# Mutating a nanobody against a Sporichthya ATP-binding protein

An arginine, with its long side chain and positively charged tip, sits on a strand of the target site, near an isoleucine and a serine-bearing loop. The target is an ATP-binding protein from Sporichthya, possibly a single domain of it, and the binder is a nanobody (VHH). All structures and binding effects here are model predictions, and experiments could show otherwise.

Target sequence: MKPRRPAAPRSFVSPFDRPPEVAAEPEVYELGDRVSHDSYGIGTVYALENGAAVTVDFSSGDKRRFTLPCAKLCRL

Starting nanobody: EVQLVESGGGVVQPGGSLRLSCAASGSTSGIKLMAWYRQAPGKQRELVALITNDGTTRSADSVKGRFTISRVNAKDTVYLQMNSLRPEDTALYYCYMLQLRGGKWKDYWGQGTLVTVSS

The predicted pose of the binder on its target:
Amino acid sequence: MKPRRPAAPRSFVSPFDRPPEVAAEPEVYELGDRVSHDSYGIGTVYALENGAAVTVDFSSGDKRRFTLPCAKLCRL
Amino acid sequence: EVQLVESGGGVVQPGGSLRLSCAASGSTSGIKLMAWYRQAPGKQRELVALITNDGTTRSADSVKGRFTISRVNAKDTVYLQMNSLRPEDTALYYCYMLQLRGGKWKDYWGQGTLVTVSS
Repeated sequence: MKPRRPAAPRSFVSPFDRPPEVAAEPEVYELGDRVSHDSYGIGTVYALENGAAVTVDFSSGDKRRFTLPCAKLCRL
Repeated sequence: EVQLVESGGGVVQPGGSLRLSCAASGSTSGIKLMAWYRQAPGKQRELVALITNDGTTRSADSVKGRFTISRVNAKDTVYLQMNSLRPEDTALYYCYMLQLRGGKWKDYWGQGTLVTVSS
């Protein structure tokens, strides 16, 4: 279960059915979200292109752009 | 305010095994996950495996079936068991911890432990 964002109150997404993870939840990204990529690891959403792409600033040191949908990327 | 110290790296022949350890010390509340990354010369640092605070694990496709991440729940220590090692596994291996504390995300990195797979 994810903590709630203070600026945008949201209801619970789902109780336990979460981590078949890339398949079970729609991926709606917001700036500043923490995300996980299967190869590049943990990052932060740096830029959005209106549902068409997301740019992630990875803690490993690189920024990378992904066209959406991206099965290897998910929100934390 | 958290320090991560890796150990267990070394030189090993192809097909061999190593176990890496990473000990976290300091203000370790709020750990969301711990992970191992690696960086080979001339390549970007890549995720190898992660383990979340609830014990869920993920591994890179290139290491699935060969590497296993685990954690001792009563200790801030994570392990990477590396079996069937190949020359392409040669890299500097880094421990990583993601912490959410006081509403802020924090990333912590170890200094790395070198693994060399060579005849």

Numbering is sequential along each chain and follows no antibody scheme. At the start, the nanobody's CDR3 meets target Arg34, Ile42 and Ser59, and CDR1 also reaches Ile42. Its framework lies against the target's Ser39 to Ile42 stretch and Ser59–Ser60 loop, while framework Gln44 hydrogen-bonds to target Asp62 and Arg64. Each trial mutates the current lead, initially this starting design, and is compared with it.

## 1. Leu98Met and Trp105Glu

In predicted binding, Leu98Met with Trp105Glu is a step backward from the current lead. In CDR3, Leu98 only grazes target Arg34, Ile42 and Leu76, while Trp105 rests against Arg34. The variant has no reliable modelled pose, so its contacts are unknown, and this trial cannot separate the two mutations.

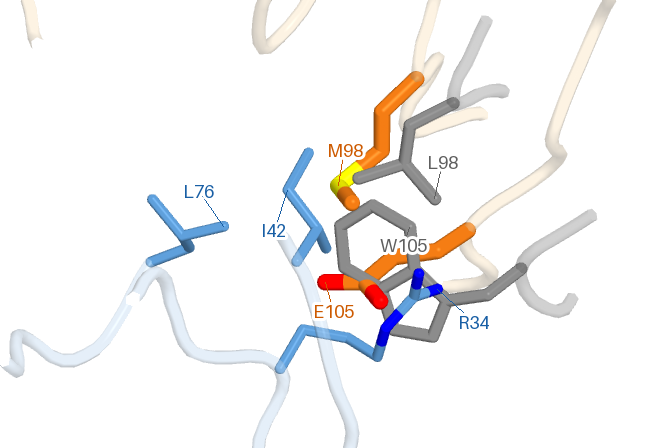
Leu98Met and Trp105Glu with target Arg34, Ile42 and Leu76; in close-ups, old side chains are gray, new ones orange and target residues blue. In every panel, a dashed line is a polar contact in that particular model; the discussion ignores those that don't recur across predictions.

## 2. Tyr96Arg

The Tyr96Arg variant is predicted to bind less strongly. Tyr96 of CDR3 lies against target Ile42, and with arginine there the binder's placement becomes uncertain. A flexible, charged chain is plausibly a poor substitute for a ring on this hydrophobic surface, especially near the positive target Arg34.

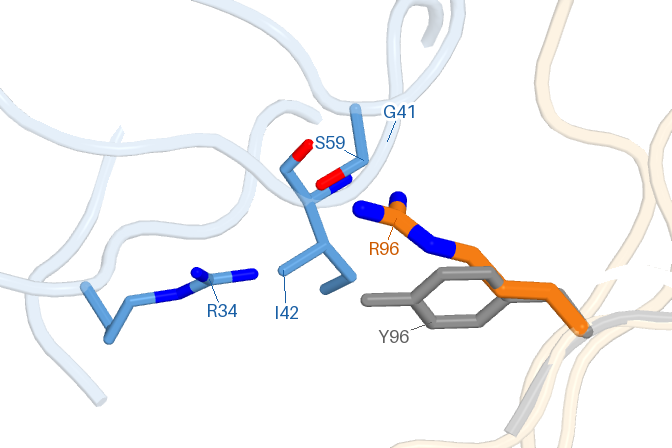
Tyr96Arg, overlaid on the earlier pose, with target Arg34, Gly41, Ile42 and Ser59.

## 3. Arg58Ser and Asp107Phe

Together, Arg58Ser and Asp107Phe reduce predicted affinity for the target. Arg58 in CDR2 merely brushes target Ser36, Asp38 and Cys74, whereas Asp107 in CDR3 forms a salt bridge with target Arg34 and a hydrogen bond to target Ser59. No dependable pose emerges. Phenylalanine can make neither bond, although either mutation could contribute to the loss.

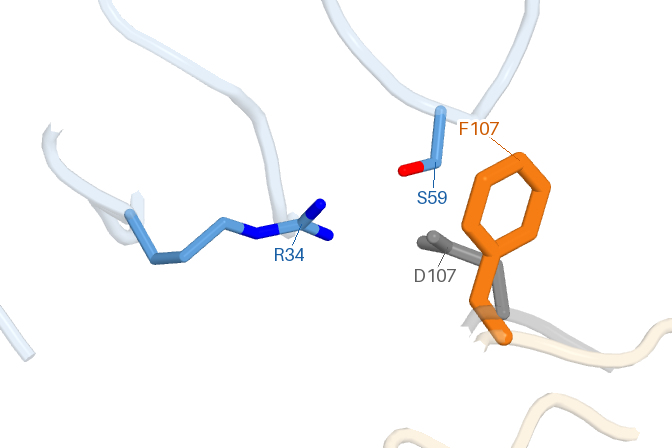
Asp107Phe, overlaid on the earlier pose, with target Arg34 and Ser59.

## 4. Asp107Ser

For predicted binding, Asp107Ser alone is a setback relative to the current lead. Serine is small and polar but cannot replace the salt bridge to target Arg34, and the complex is no longer modelled with confidence. This suggests that polarity is not enough and that the carboxylate matters.

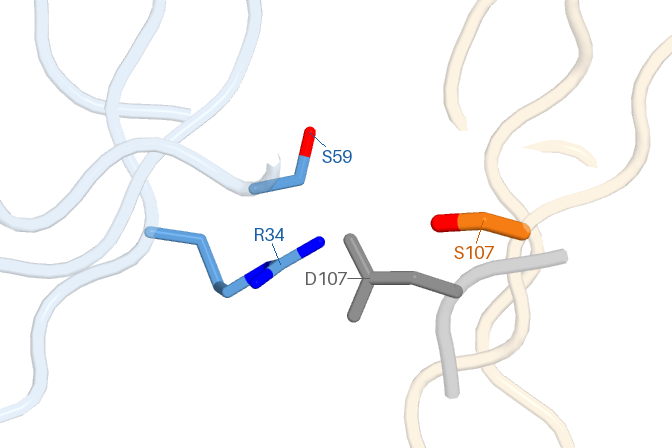
Asp107Ser with target Arg34 and Ser59.

## 5. Tyr96Met

The Tyr96Met variant is expected to bind more weakly. Methionine is hydrophobic, which in principle suits target Ile42, yet the model finds no convincing pose. The flat, rigid shape of the tyrosine ring may count for more than hydrophobicity alone.

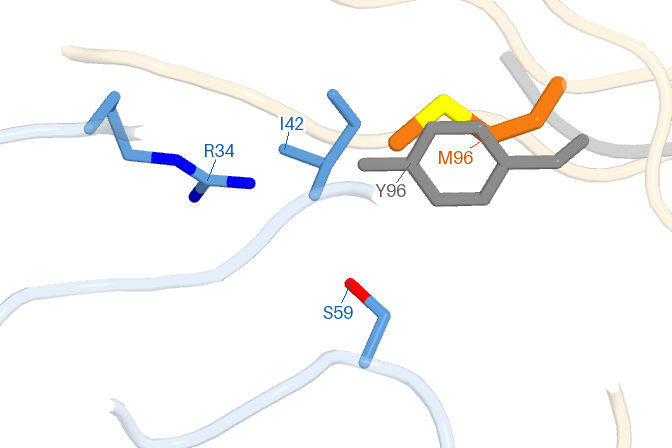
Tyr96Met with target Arg34, Ile42 and Ser59.

## 6. Trp105Glu

On its own, the Trp105Glu substitution lowers computed affinity. It removes the indole that lies against target Arg34 and leaves the pose unresolved, so it could by itself account for trial 1. Although glutamate complements arginine in charge, this position appears to need a broad ring, which can offer both packing and cation–π attraction.

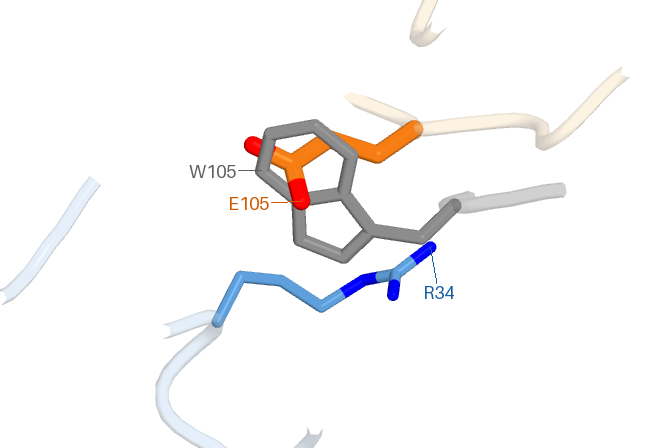
Trp105Glu with target Arg34.

## 7. Leu33Ala

In terms of predicted binding, Leu33Ala is an improvement, and the variant becomes the current lead. Leu33 in CDR1 presses on target Ile42, whereas alanine scarcely reaches it, and the pose shifts. Binder Leu50 now packs against Ile42, binder Leu47 against target Tyr40 and binder Arg58 against target Asp38. Two hydrogen bonds are lost, one from binder Gln44 to target Arg64 and one between the backbones of binder Leu47 and target Ser39. The smaller side chain may let the nanobody settle into a better overall fit.

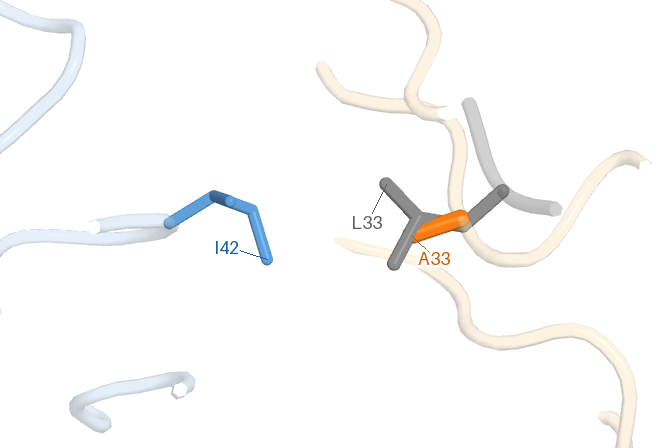
Leu33Ala with target Ile42.

## 8. Asp54Trp

The Asp54Trp variant probably binds less strongly, according to the model. Neither side chain at this CDR2 position holds a steady contact with the target, and binder Leu50 loses its packing on target Ile42. The added bulk may disturb the neighbouring fit while gaining nothing in return.

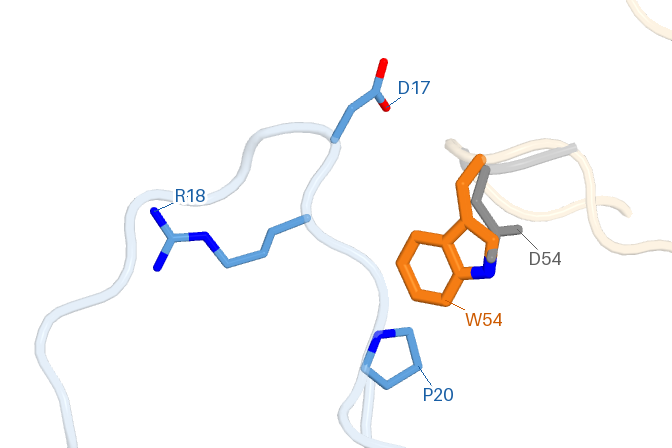
Asp54Trp, with the old binder overlaid on the new pose, and target Asp17, Arg18 and Pro20.

## 9. Tyr96Phe

The Tyr96Phe substitution is roughly neutral for predicted affinity and is not carried forward. In the current lead, Tyr96 packs against target Ile42 and Ser59 and hydrogen-bonds to target Arg34 and Ser59. Phenylalanine keeps the packing and gives up both bonds, which implies that the ring contributes more than the hydroxyl.

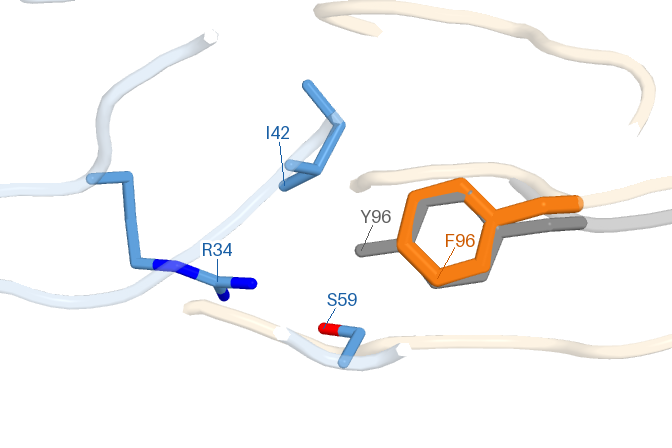
Tyr96Phe with target Arg34, Ile42 and Ser59.

## 10. Trp105Gln

In modelled binding, Trp105Gln is a large step backward from the current lead. The indole's contact with target Arg34 is removed, and no trustworthy pose remains. Since neutral glutamine fares poorly as well as glutamate, the missing ring is a likelier explanation than the added charge.

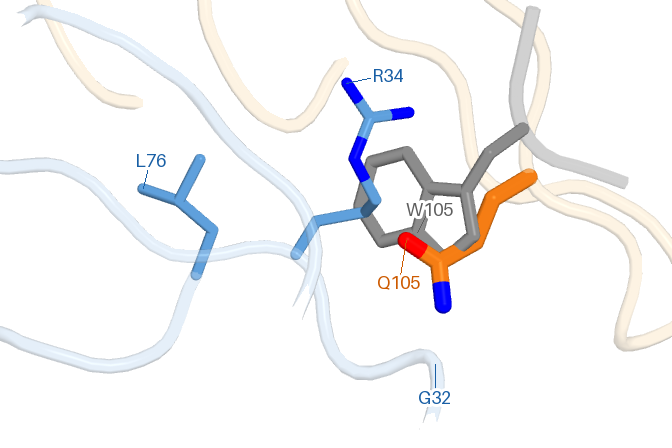
Trp105Gln with target Gly32, Arg34 and Leu76.

## 11. Leu50Arg and Asp107Ile

The variant carrying Leu50Arg and Asp107Ile is predicted to bind far less strongly. It puts a charge where CDR2 Leu50 meets the hydrophobic target Ile42, and a hydrocarbon where Asp107 bonds to target Arg34 and Ser59. The model cannot place it reliably. Both changes look chemically mismatched, but their shares of the loss are unknown.

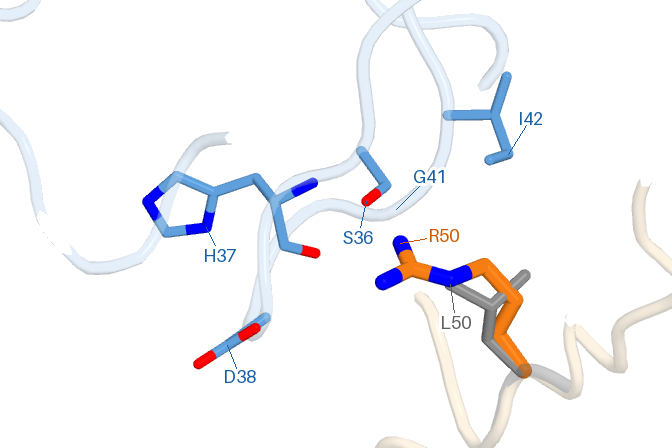
Leu50Arg, overlaid on the earlier pose, with target Ser36, His37, Asp38, Gly41 and Ile42.

## 12. Ala33Tyr and Trp105Glu

Combining Ala33Tyr with Trp105Glu sharply reduces predicted affinity. Binder Ala33 only skims target Ile42, Trp105 lies on target Arg34, and the double mutant has no well-defined pose. Tyrosine may crowd the space beside Ile42, but Trp105Glu is already unfavorable alone, so tyrosine's effect cannot be established.

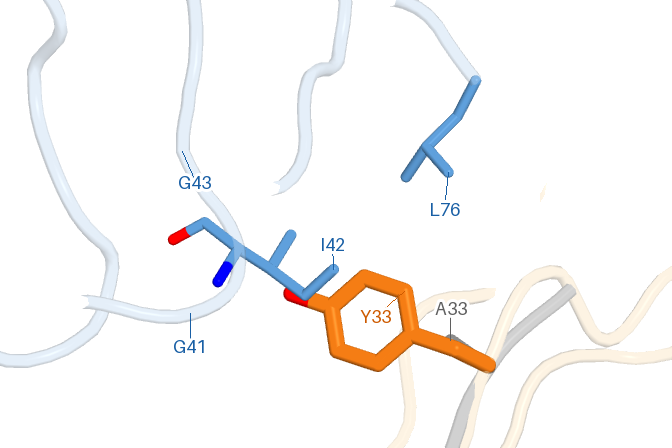
Ala33Tyr, overlaid on the earlier pose, with target Gly41, Ile42, Gly43 and Leu76.

## 13. Ser59Asn

For predicted binding, the nanobody's Ser59Asn is neither a clear gain nor a clear loss, and the current lead is unchanged. Serine and asparagine at this CDR2 position both make only marginal contact with target Asp38. Exchanging small polar residues at the rim apparently matters little.

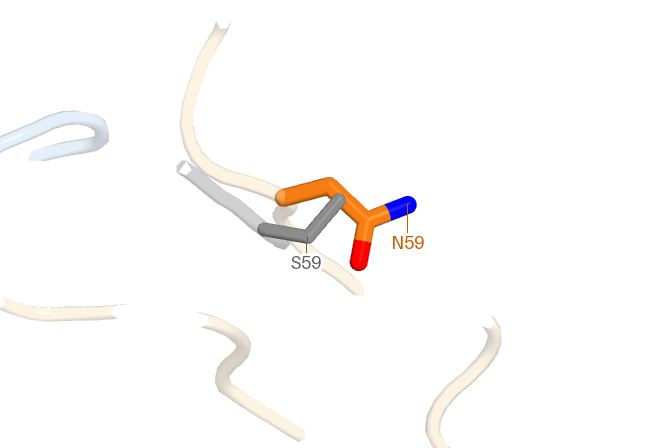
Binder Ser59Asn, with no target residue near enough to be drawn.

## 14. Tyr96Trp

The Tyr96Trp variant is expected to bind much more weakly. Tyrosine fits among target Arg34, Ile42 and Ser59, whereas tryptophan yields no credible pose. Given that phenylalanine is tolerated, the space seems to accept a single ring but not the larger indole.

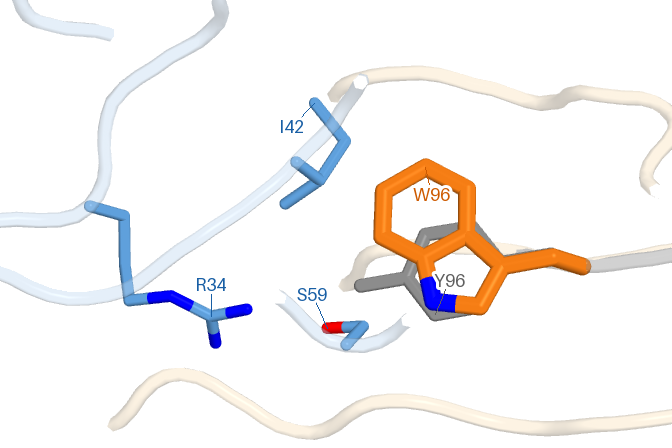
Tyr96Trp, overlaid on the earlier pose, with target Arg34, Ile42 and Ser59.

## 15. Tyr96Arg

Made now on the Leu33Ala background, the Tyr96Arg substitution greatly reduces computed affinity. The pose is again uncertain. Arginine removes the ring from target Ile42 and Ser59 and would bring a like charge toward target Arg34, so the shifted fit appears no more welcoming than the original.

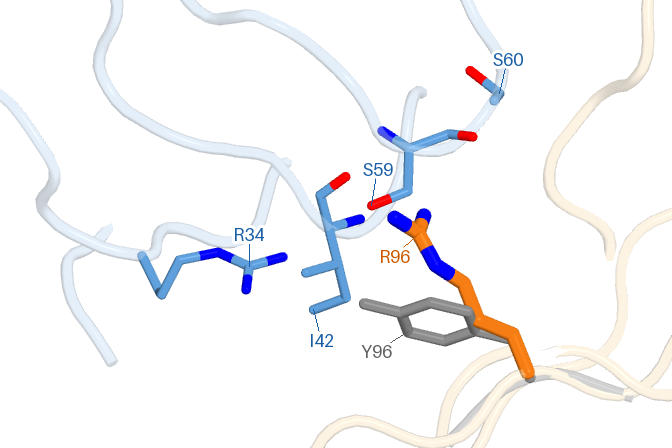
Tyr96Arg, overlaid on the earlier pose, with target Arg34, Ile42, Ser59 and Ser60.

## 16. Asn53Ser and Leu98Asp

In predicted binding, Asn53Ser with Leu98Asp improves on the current lead, and both mutations are carried forward. Position 53 in CDR2 has no steady target contact before or after. In CDR3, Asp98 replaces leucine's glancing contacts with a salt bridge to target Arg34 and packing against target Ile42.

Elsewhere, binder Gln44 regains its hydrogen bond to target Arg64. Binder Tyr37 trades packing on target Ser60 for Gly41, and binder Leu47 trades target Tyr40 for Asp38, against which binder Arg58 no longer packs. A second carboxylate on Arg34 is a plausible source of the gain, but neither mutation is tested alone.

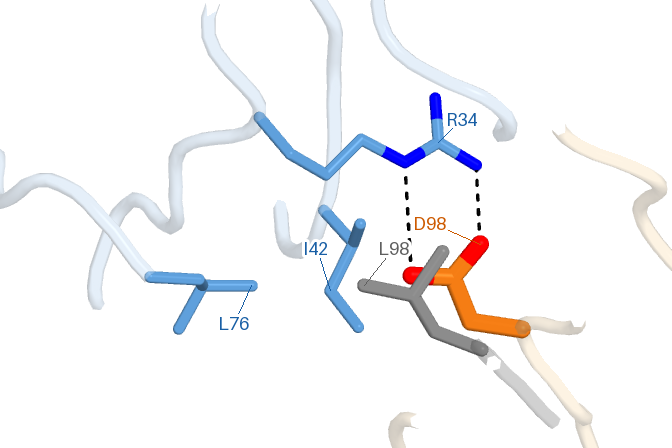
Leu98Asp with target Arg34, Ile42 and Leu76.

## 17. Asp98Glu

The Asp98Glu variant probably binds less strongly, by the model's estimate. Glutamate retains the salt bridge to target Arg34 but no longer lies against target Ile42. With the charge unchanged, the extra methylene presumably makes for a poorer fit.

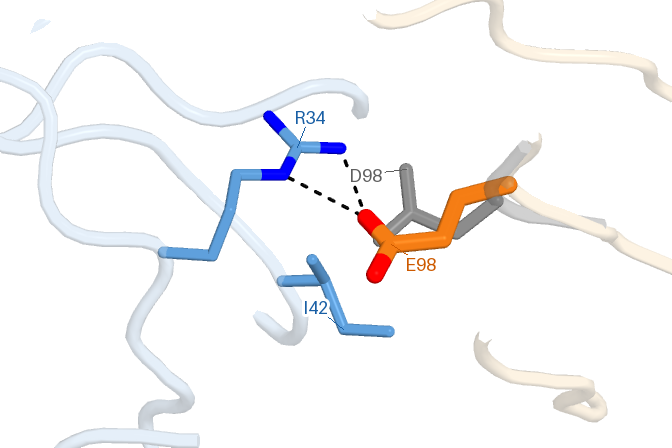
Asp98Glu, with the old binder overlaid on the new pose, and target Arg34 and Ile42.

## 18. Tyr96Gly

The Tyr96Gly substitution causes a large drop in predicted affinity. Glycine has no side chain to cover target Ile42 and Ser59 or to reach target Arg34, and the model settles on no firm pose. The loss likely reflects a gap where the ring sat, perhaps along with a more flexible backbone.

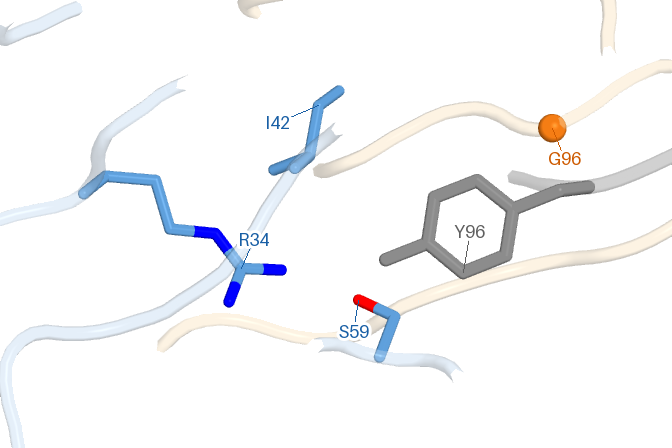
Tyr96Gly with target Arg34, Ile42 and Ser59.

## 19. Asp54Trp

In terms of predicted binding, Asp54Trp on this background is an improvement and gives a new lead. Binder Asp54 has no steady target contact, whereas tryptophan now packs against target Leu76, a suitable hydrophobic partner. The same mutation is unfavorable in trial 8, where it finds no such partner. The intervening Asn53Ser and Leu98Asp mutations may reposition CDR2 or the whole binder enough to bring Leu76 within reach.

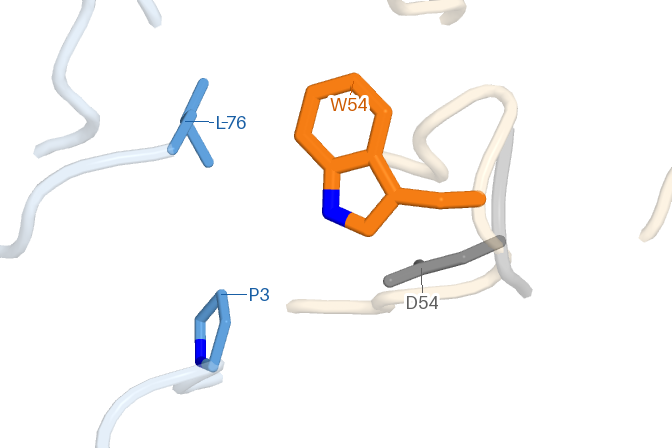
Asp54Trp with target Pro3 and Leu76.

## The resulting design

The best design overall carries Leu33Ala, Asn53Ser, Asp54Trp and Leu98Asp. It is predicted to bind far better than the starting nanobody, and its interface is modelled with confidence.

Final nanobody: EVQLVESGGGVVQPGGSLRLSCAASGSTSGIKAMAWYRQAPGKQRELVALITSWGTTRSADSVKGRFTISRVNAKDTVYLQMNSLRPEDTALYYCYMDQLRGGKWKDYWGQGTLVTVSS

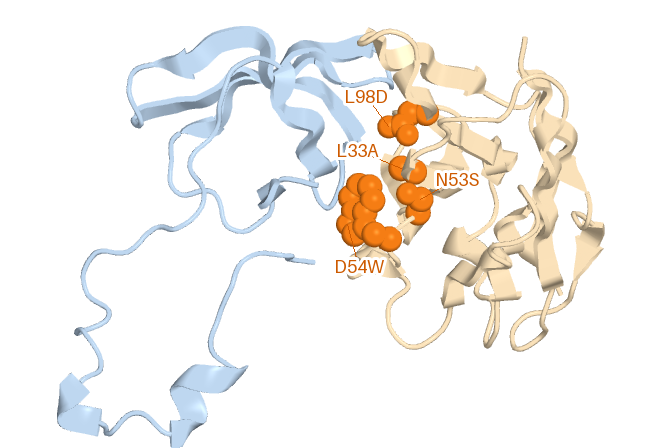
The whole final complex, with the target pale blue, the binder pale orange and side chains that differ from the start as orange spheres.

## What the target wants from a binder

The predictions favor surrounding target Arg34 with both acidic and aromatic side chains from CDR3. Binder Asp98 and Asp107 form salt bridges with it, and Trp105 packs against it. Binder position 96 suits a single aromatic ring, tyrosine or phenylalanine, lying against target Ile42 and Ser59.

Around target Ile42, the favored arrangement is a small alanine at binder position 33 with Leu50 supplying hydrophobic contact. Tryptophan at binder position 54 helps only on the background where it reaches target Leu76.

The final model also uses binder Tyr37 and Leu47 along the target's Asp38 to Ile42 stretch, Gln44 at target Asp62 and Arg64, and Trp109 on target Ser59 and Ser60. These framework positions are untested. Binder Arg58 forms a salt bridge with target Asp38, while binder Asp61 leaves a potentially repulsive like charge close to that residue.

The predictions argue against removing the carboxylate at binder position 107, lengthening the one at 98, replacing Trp105 with glutamate or glutamine, and putting a larger ring, a flexible chain or glycine at 96.